# Side-chain recognition between a nanobody and toxin RelG

RelG is the toxin of a bacterial toxin–antitoxin system. Its site here is a face of β-strands, bordered by loops and a helix, that mixes hydrophobic and charged residues.

Target sequence: MSYTLIYSEQSLRQLKKLDKAVSTRIRKYLRKIESLEEPRYRGKALSQNLRGFWRYRVGDYRILCEIDDNKLIIVAIDIEHRKKIYKK

Starting nanobody (VHH): EVQLVESGGGVVQPGGSLRLSCAASGFTISEYIMYWYRQAAGIERELIARINQFGIAHYVDSVKGRFTISRDNSENTMYLQMNSLRAEDTGLYYCAKTPSPDSYSTDDLIWGQGTLVTVSS

In silico complex, binder last:
Amino acid sequence: MSYTLIYSEQSLRQLKKLDKAVSTRIRKYLRKIESLEEPRYRGKALSQNLRGFWRYRVGDYRILCEIDDNKLIIVAIDIEHRKKIYKK
Amino acid sequence: EVQLVESGGGVVQPGGSLRLSCAASGFTISEYIMYWYRQAAGIERELIARINQFGIAHYVDSVKGRFTISRDNSENTMYLQMNSLRAEDTGLYYCAKTPSPDSYSTDDLIWGQGTLVTVSS
Repeated sequence: MSYTLIYSEQSLRQLKKLDKAVSTRIRKYLRKIESLEEPRYRGKALSQNLRGFWRYRVGDYRILCEIDDNKLIIVAIDIEHRKKIYKK
Repeated sequence: EVQLVESGGGVVQPGGSLRLSCAASGFTISEYIMYWYRQAAGIERELIARINQFGIAHYVDSVKGRFTISRDNSENTMYLQMNSLRAEDTGLYYCAKTPSPDSYSTDDLIWGQGTLVTVSS
């Protein structure tokens, strides 16, 4: 069973603004997550006002995802430098 | 003007079903994360379900398998199908939206006025 990785419109805009090397590293990491039988083997669950979201880290960046086990999709929602507060 | 109008609440026996509607105006429902909350007497509002822009749903454990969130983008309306209702499901049910399409937390939600669901024998 494998998941399909989808980028939100916001995450695509965020990747476009990053250095090519950083963007490539993040995309490569997420393709590895996409290939896992269980994407939650890596990363951490979030709680409270972000309950139900999953977070990965790549270098100085964090990647907020939502994972749907029924549709077998992973959506990368937000990609930010880890020193920034979650916007929402 | 942004508005969220809930409907479909009522009185139902335990084990019964109801379908709630949240009609939206002033914005496009599919561009936002949308939520259902409920509030029993004397208790804070609690999240019960959400659906994101990609149709991904999240449910709290107490309603998983019994409730289904969905939306009809052509009607700009979100739904909550509630099956196998229990007395503890009684409460005022609210729909809510994030304040902007880029928001993803439950801070600063924009709320409807609620529809009452009573589950009693």

The nanobody approaches through its CDR2 and CDR3 loops. Numbering is sequential along each chain. Every change is made to the binder, starting from the incumbent, the best design so far. All structures and binding effects are computed, and only experiments could confirm them.

## 1. p.Asn52Glu and p.Asp102Lys

After p.Asn52Glu and p.Asp102Lys, the binder is predicted to hold RelG more loosely than the starting design, which remains the incumbent. In CDR2, Asn52 hydrogen-bonds to target Glu66; in CDR3, Asp102 forms a salt bridge with target Arg13. Both replacements bring like charges together, so either could be responsible.

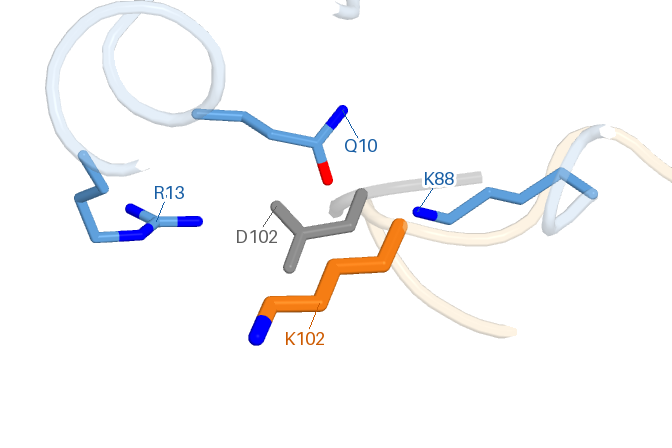
The p.Asp102Lys change on the earlier pose, with the old side chain gray, the new orange, and target Gln10, Arg13 and Lys88 blue. Here and below, any dashes link polar atoms that lie close in one sampled model; the text follows the consensus of the predictions, so the two can differ.

## 2. p.Ala57Tyr

The modelled grip of the p.Ala57Tyr variant neither tightens nor loosens appreciably, and alanine stays. Neither side chain makes a lasting target contact from this CDR2 position, so the added ring apparently has nothing to engage.

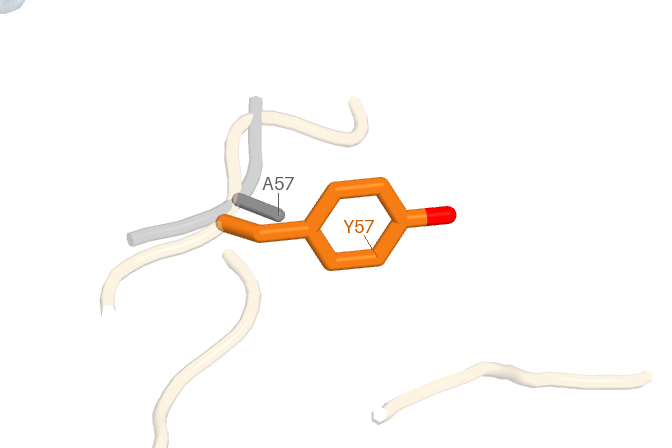
The p.Ala57Tyr change, with no target residue close enough to draw.

## 3. p.Ser103Arg

Relative to the incumbent, p.Ser103Arg leaves predicted complex formation about the same and is not kept. Serine in CDR3 only grazes target Lys88, whereas arginine rests against it. However, the binder loses the Asp102 salt bridge and the contact of Tyr104 with target Tyr86, which may cancel any benefit.

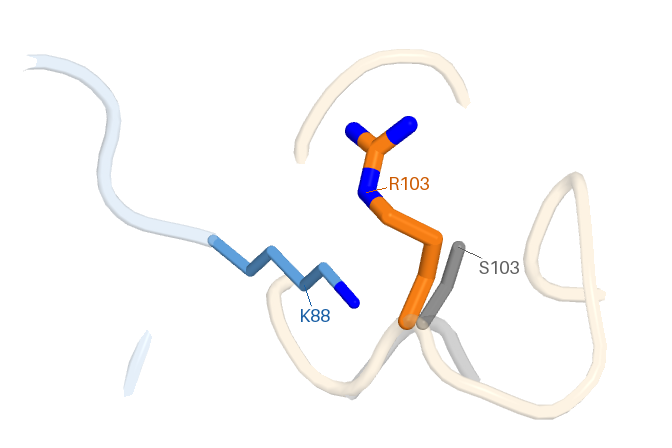
The p.Ser103Arg change beside target Lys88.

## 4. p.Phe54Ser

After p.Phe54Ser, the binder is expected to lose affinity relative to the incumbent. Phe54 in CDR2 covers target Ile6, Ser8 and Val75. The variant cannot be placed reliably, but a small polar serine probably leaves this largely hydrophobic patch exposed.

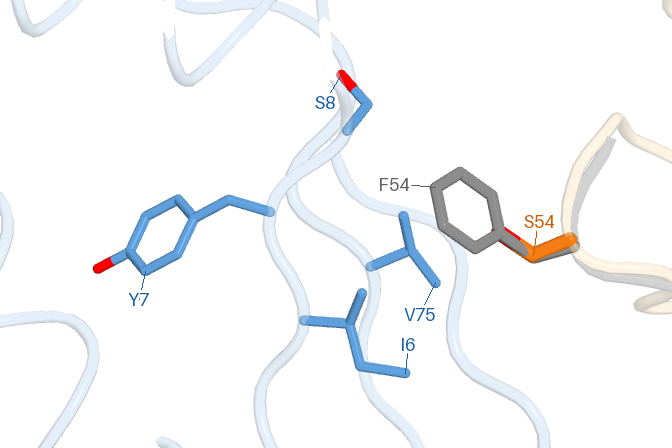
The p.Phe54Ser change on the earlier pose, near target Ile6, Ser8 and Val75.

## 5. p.Ile56Arg

The computed effect of p.Ile56Arg on binding is unfavorable. Ile56 in CDR2 lies across target Glu66, Asp68, Ile73 and Val75; with arginine, no dependable arrangement emerges. Despite the two acids, this strand surface seems to suit a branched hydrocarbon better than a long, positively charged chain.

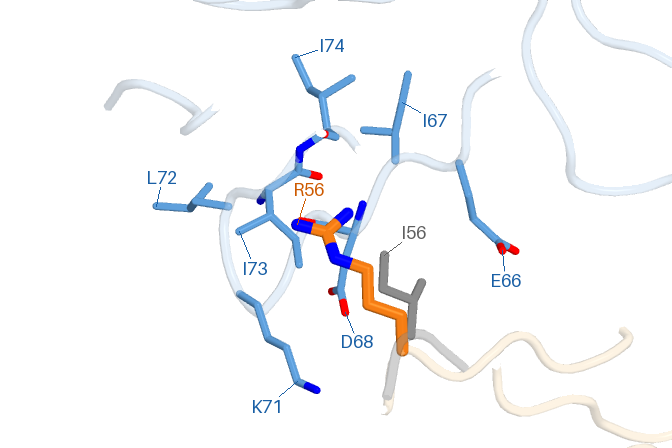
The p.Ile56Arg change on the earlier pose, near target Glu66, Asp68 and Ile73.

## 6. p.Tyr104Glu

If p.Tyr104Glu is made, the incumbent is predicted to remain the better binder. Tyr104 in CDR3 nestles among target Leu50, Leu64, Asp78 and Tyr86, hydrogen-bonding to Asp78 and the Lys87 backbone. Glutamate's placement is uncertain, but it would remove the ring and bring negative charge toward target Asp78.

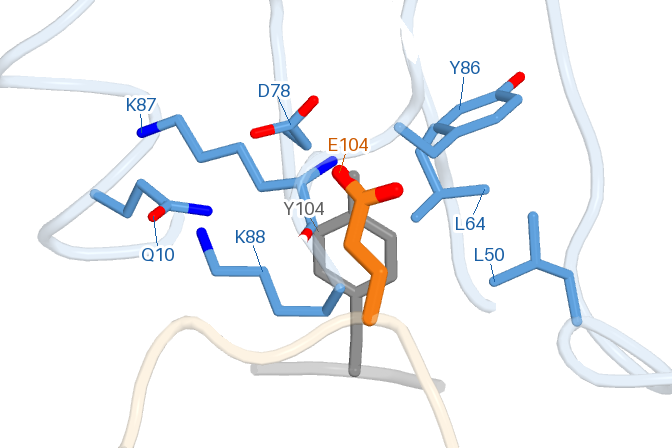
The p.Tyr104Glu change on the earlier pose, among target Leu50, Leu64, Asp78 and Tyr86.

## 7. p.Ser103Glu and p.Ser105Thr

With p.Ser103Glu and p.Ser105Thr, the binder's modelled hold is looser than the incumbent's. Both CDR3 serines touch target Lys88, Ser103 only faintly. The variant yields no trustworthy geometry, and this pair alone cannot show which change is costly.

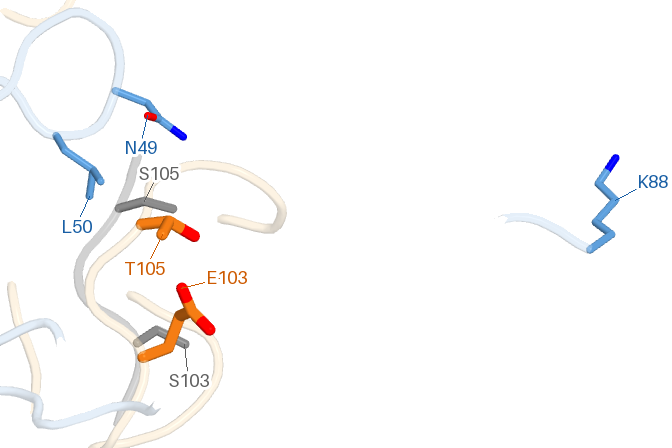
The p.Ser105Thr and p.Ser103Glu changes near target Asn49, Leu50 and Lys88.

## 8. p.Ser105Thr

The predicted grip of the p.Ser105Thr variant tightens, and it becomes the incumbent. Threonine keeps serine's contact with target Lys88 and adds a hydrogen bond to the backbone of target Lys87, perhaps because branching orients its hydroxyl. This points to p.Ser103Glu as the liability in the preceding pair.

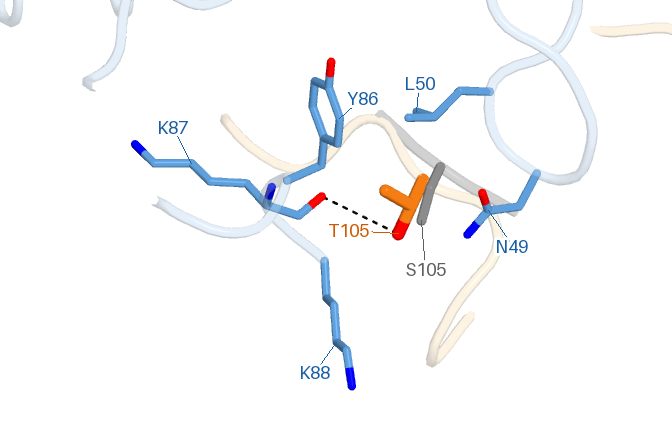
The p.Ser105Thr change beside target Tyr86, Lys87 and Lys88.

## 9. p.Asp102Tyr

Relative to the incumbent, p.Asp102Tyr is computed to disfavor complex formation strongly. Asp102 meets the target helix, touching Gln10 and pairing with Arg13. Tyrosine gives no reliable complex, plausibly because a neutral ring cannot replace that salt bridge.

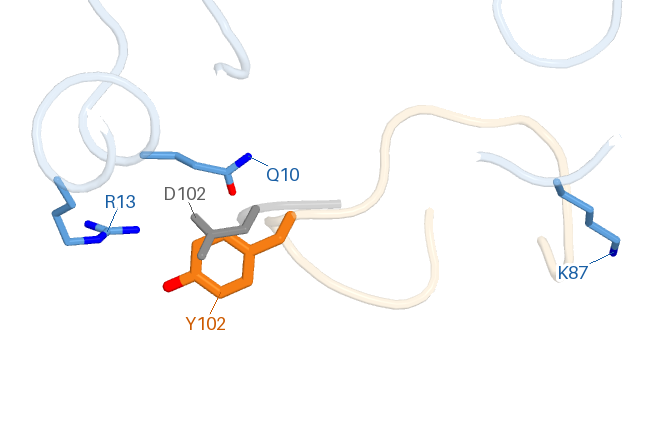
The p.Asp102Tyr change near target Gln10, Arg13 and Lys87.

## 10. p.Arg50His

After p.Arg50His, the binder shows a large predicted loss in affinity. Arg50 in CDR2 hydrogen-bonds to the backbone of target Arg51, leans on target Phe53 and pairs with target Glu66. The new contacts are unresolved, but the shorter, mostly neutral histidine may fail to reach these partners.

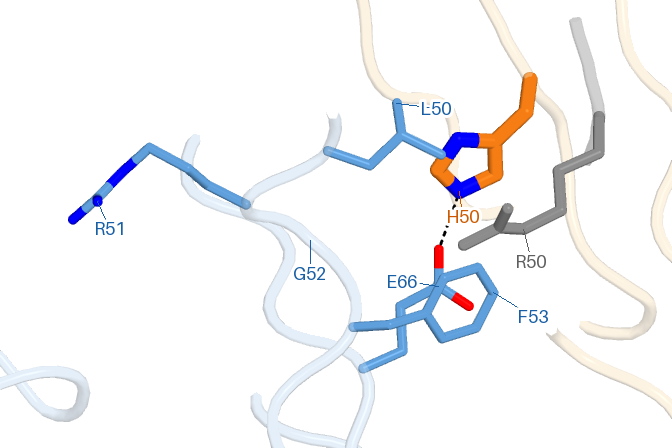
The p.Arg50His change near target Arg51, Phe53 and Glu66.

## 11. p.Asp102Thr

The modelled effect of p.Asp102Thr on binding is strongly unfavorable. The variant has no well-defined fit, and threonine cannot reproduce aspartate's salt bridge to target Arg13. Since small and large neutral replacements both fare badly, the missing charge is a likelier cause than size.

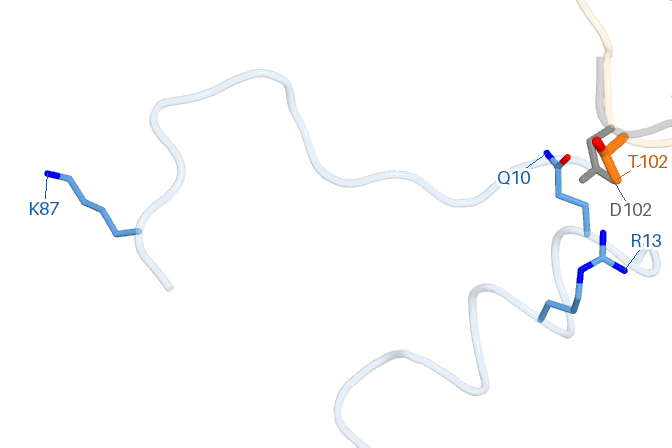
The p.Asp102Thr change near target Gln10, Arg13 and Lys87.

## 12. p.Tyr104His

If p.Tyr104His is made, the incumbent is expected to remain by far the better binder. Tyrosine combines packing against target Leu50 and Leu64 with hydrogen bonds to target Asp78 and Lys87. Histidine cannot be positioned with confidence, but its smaller, more polar ring probably cannot do both jobs.

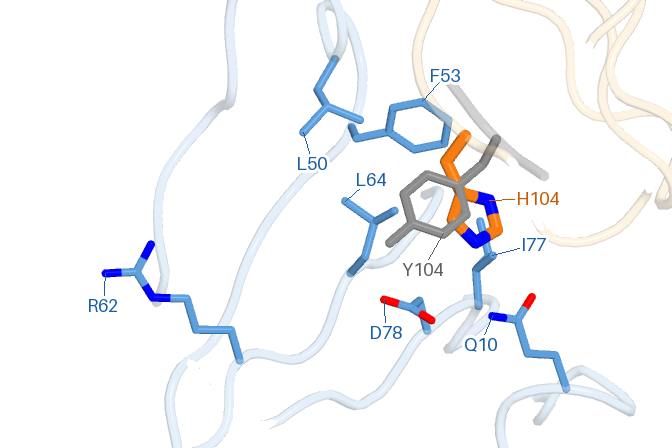
The p.Tyr104His change among target Leu50, Phe53, Leu64 and Asp78.

## 13. p.Ser103Tyr

After p.Ser103Tyr, the binder is predicted to hold RelG far more loosely. In this incumbent, Ser103 hydrogen-bonds to the backbone of target Lys88; tyrosine's contacts are uncertain. A rigid ring may disturb that bond or the loop, although the earlier tolerance of arginine argues against bulk alone.

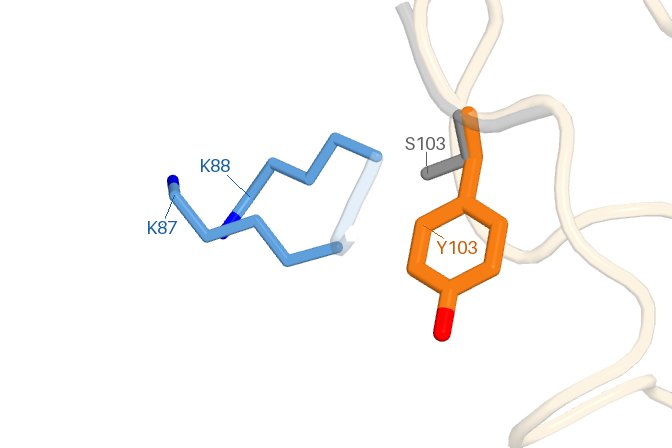
The p.Ser103Tyr change beside target Lys87 and Lys88.

## 14. p.Asn52Ser

The computed grip of the p.Asn52Ser variant tightens greatly, making it the incumbent, with Thr105 retained. Serine hydrogen-bonds to target Glu66 just as asparagine does, while binder Arg50 loses its salt bridge to that residue. The shorter side chain may fit more comfortably, but the contacts do not explain so large a gain.

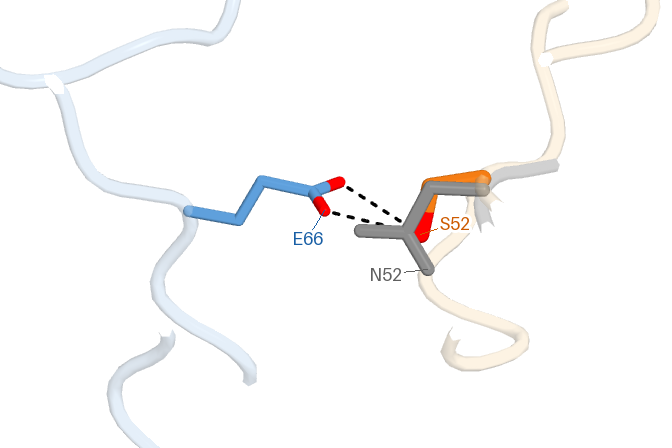
The p.Asn52Ser change beside target Glu66.

## 15. p.Arg50Lys and p.Thr106Glu

Relative to the incumbent, p.Arg50Lys with p.Thr106Glu is predicted to favor complex formation, and both are carried forward. Lys50 preserves the hydrogen bond to the backbone of target Arg51 but gives up contact with target Phe53. In CDR3, where Thr106 only brushes target Asn49, Glu106 lies against it, makes a backbone-to-backbone hydrogen bond with it and forms a salt bridge with target Arg51.

Binder framework residue Leu47 also gains contact with that arginine. Fuller engagement of this target loop may explain the improvement, though neither change can be credited separately.

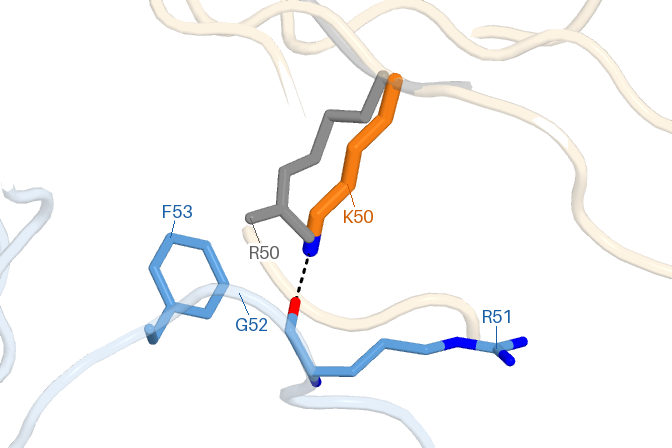
The p.Arg50Lys change near target Arg51, Gly52 and Phe53.

## 16. p.Tyr104Lys

After p.Tyr104Lys, the binder is expected to lose affinity relative to the incumbent. Lysine still touches target Leu64 and Ile77 and finds a hydrogen bond to target Gln10. Tyrosine's hydrogen bonds and wider packing disappear, however, as does the contact of binder Thr105 with target Lys88. A flexible chain appears to replace only part of the ring's surface.

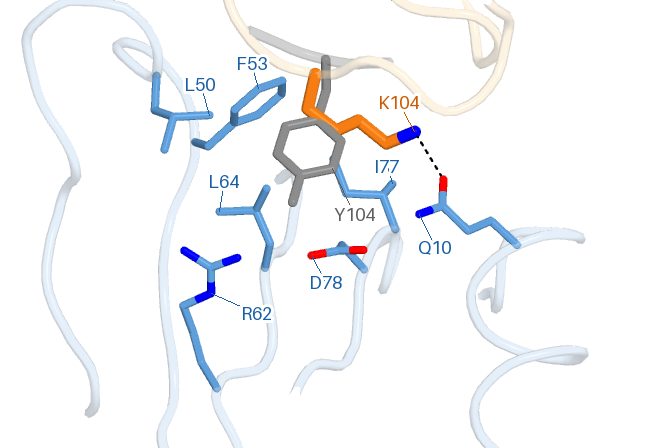
The p.Tyr104Lys change among target Gln10, Leu64, Ile77 and Asp78.

## 17. p.His58Ala and p.Asp108Asn

The computed effect of p.His58Ala with p.Asp108Asn on binding is strongly unfavorable. His58 in CDR2 rests on target Arg51 and Gly52, whereas alanine meets target Leu50. In CDR3, Asp108 skims target Lys88, while asparagine has no persistent partner.

The binder also shifts. Its Leu47 moves from target Arg51 to Leu50, its Ile33 reaches target Phe53, and its Lys50 pairs with target Glu66, but its Phe54 loses contact with target Ile6 and a backbone hydrogen bond to target Lys71. Histidine may help seat CDR2, though the two changes are not tested apart.

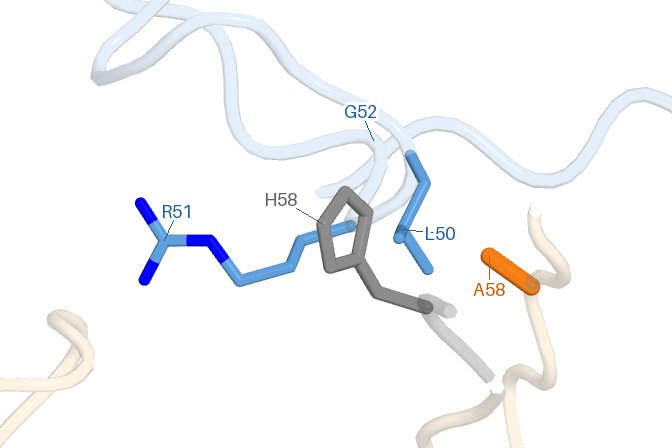
The p.His58Ala change near target Leu50, Arg51 and Gly52.

## 18. p.Ile56Arg and p.Asp102Asn

If p.Ile56Arg and p.Asp102Asn are made, the incumbent is predicted to remain much the better binder. No convincing complex emerges. The pair removes both the hydrocarbon against target Ile73 and the charge facing target Arg13, and earlier variants suggest that either loss could contribute.

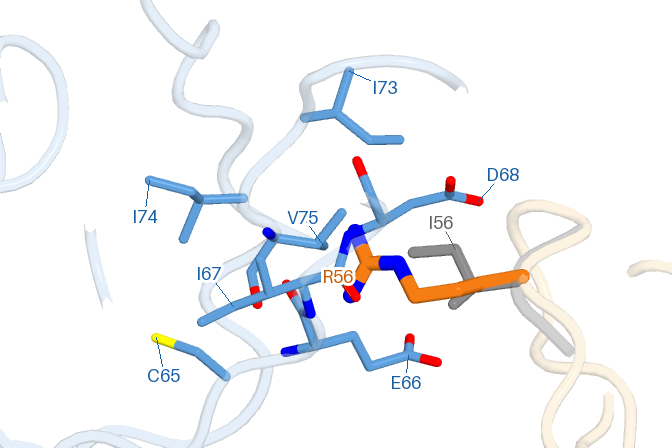
The p.Ile56Arg change on the earlier pose, near target Glu66, Asp68, Ile73 and Val75.

## 19. p.Ile56Ala

After p.Ile56Ala, the binder's modelled hold is far looser than the incumbent's. Isoleucine spans target Glu66, Asp68 and Ile73; alanine, whose placement is uncertain, is probably too short to do so. Taken with the arginine result, this suggests that both size and nonpolar character matter.

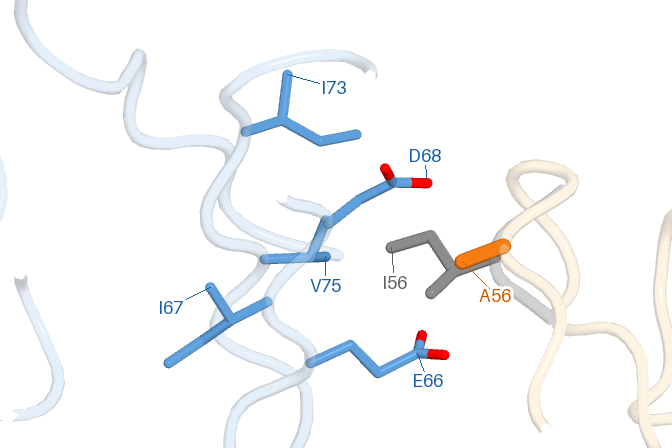
The p.Ile56Ala change on the earlier pose, near target Glu66, Asp68 and Ile73.

## What RelG wants from a binder

The best design overall is variant 15, carrying p.Arg50Lys, p.Asn52Ser, p.Ser105Thr and p.Thr106Glu. It is predicted to bind far better than the start, through a confidently modelled interface.

Final sequence: EVQLVESGGGVVQPGGSLRLSCAASGFTISEYIMYWYRQAAGIERELIAKISQFGIAHYVDSVKGRFTISRDNSENTMYLQMNSLRAEDTGLYYCAKTPSPDSYTEDDLIWGQGTLVTVSS

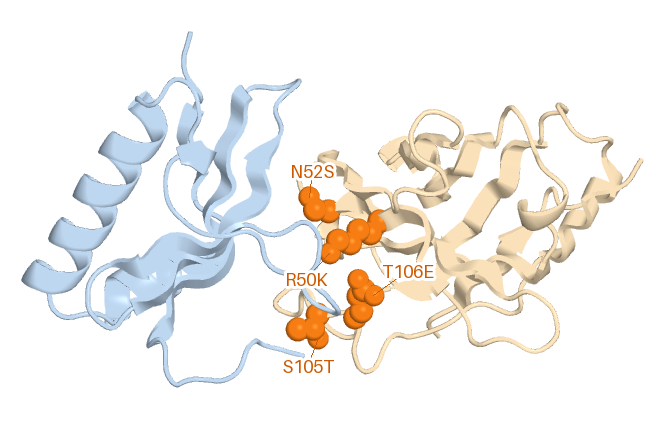
The whole final complex, with the target pale blue, the binder pale orange and side chains that differ from the start as orange spheres.

In CDR2, the predictions favor hydrophobic Phe54 and Ile56 over the target's strands, and a small hydrogen-bonding serine at 52 facing target Glu66. A long basic side chain at 50 reaches the backbone of target Arg51, and His58 is best retained, on the evidence of a paired change.

In CDR3, they favor Tyr104 for its broad packing and hydrogen bonds, negatively charged Asp102 opposite target Arg13, and Ser103 and Thr105 along the backbone of target Lys87 and Lys88. Glu106, facing target Arg51, is favored in combination with Lys50.

The predictions argue against shrinking binder residues 54 or 56, placing arginine at 56 or histidine at 50, removing the charge at 102, putting tyrosine or glutamate at 103, and replacing Tyr104. Complementary charge appears useful at this site, but a poor substitute for close hydrophobic or aromatic packing.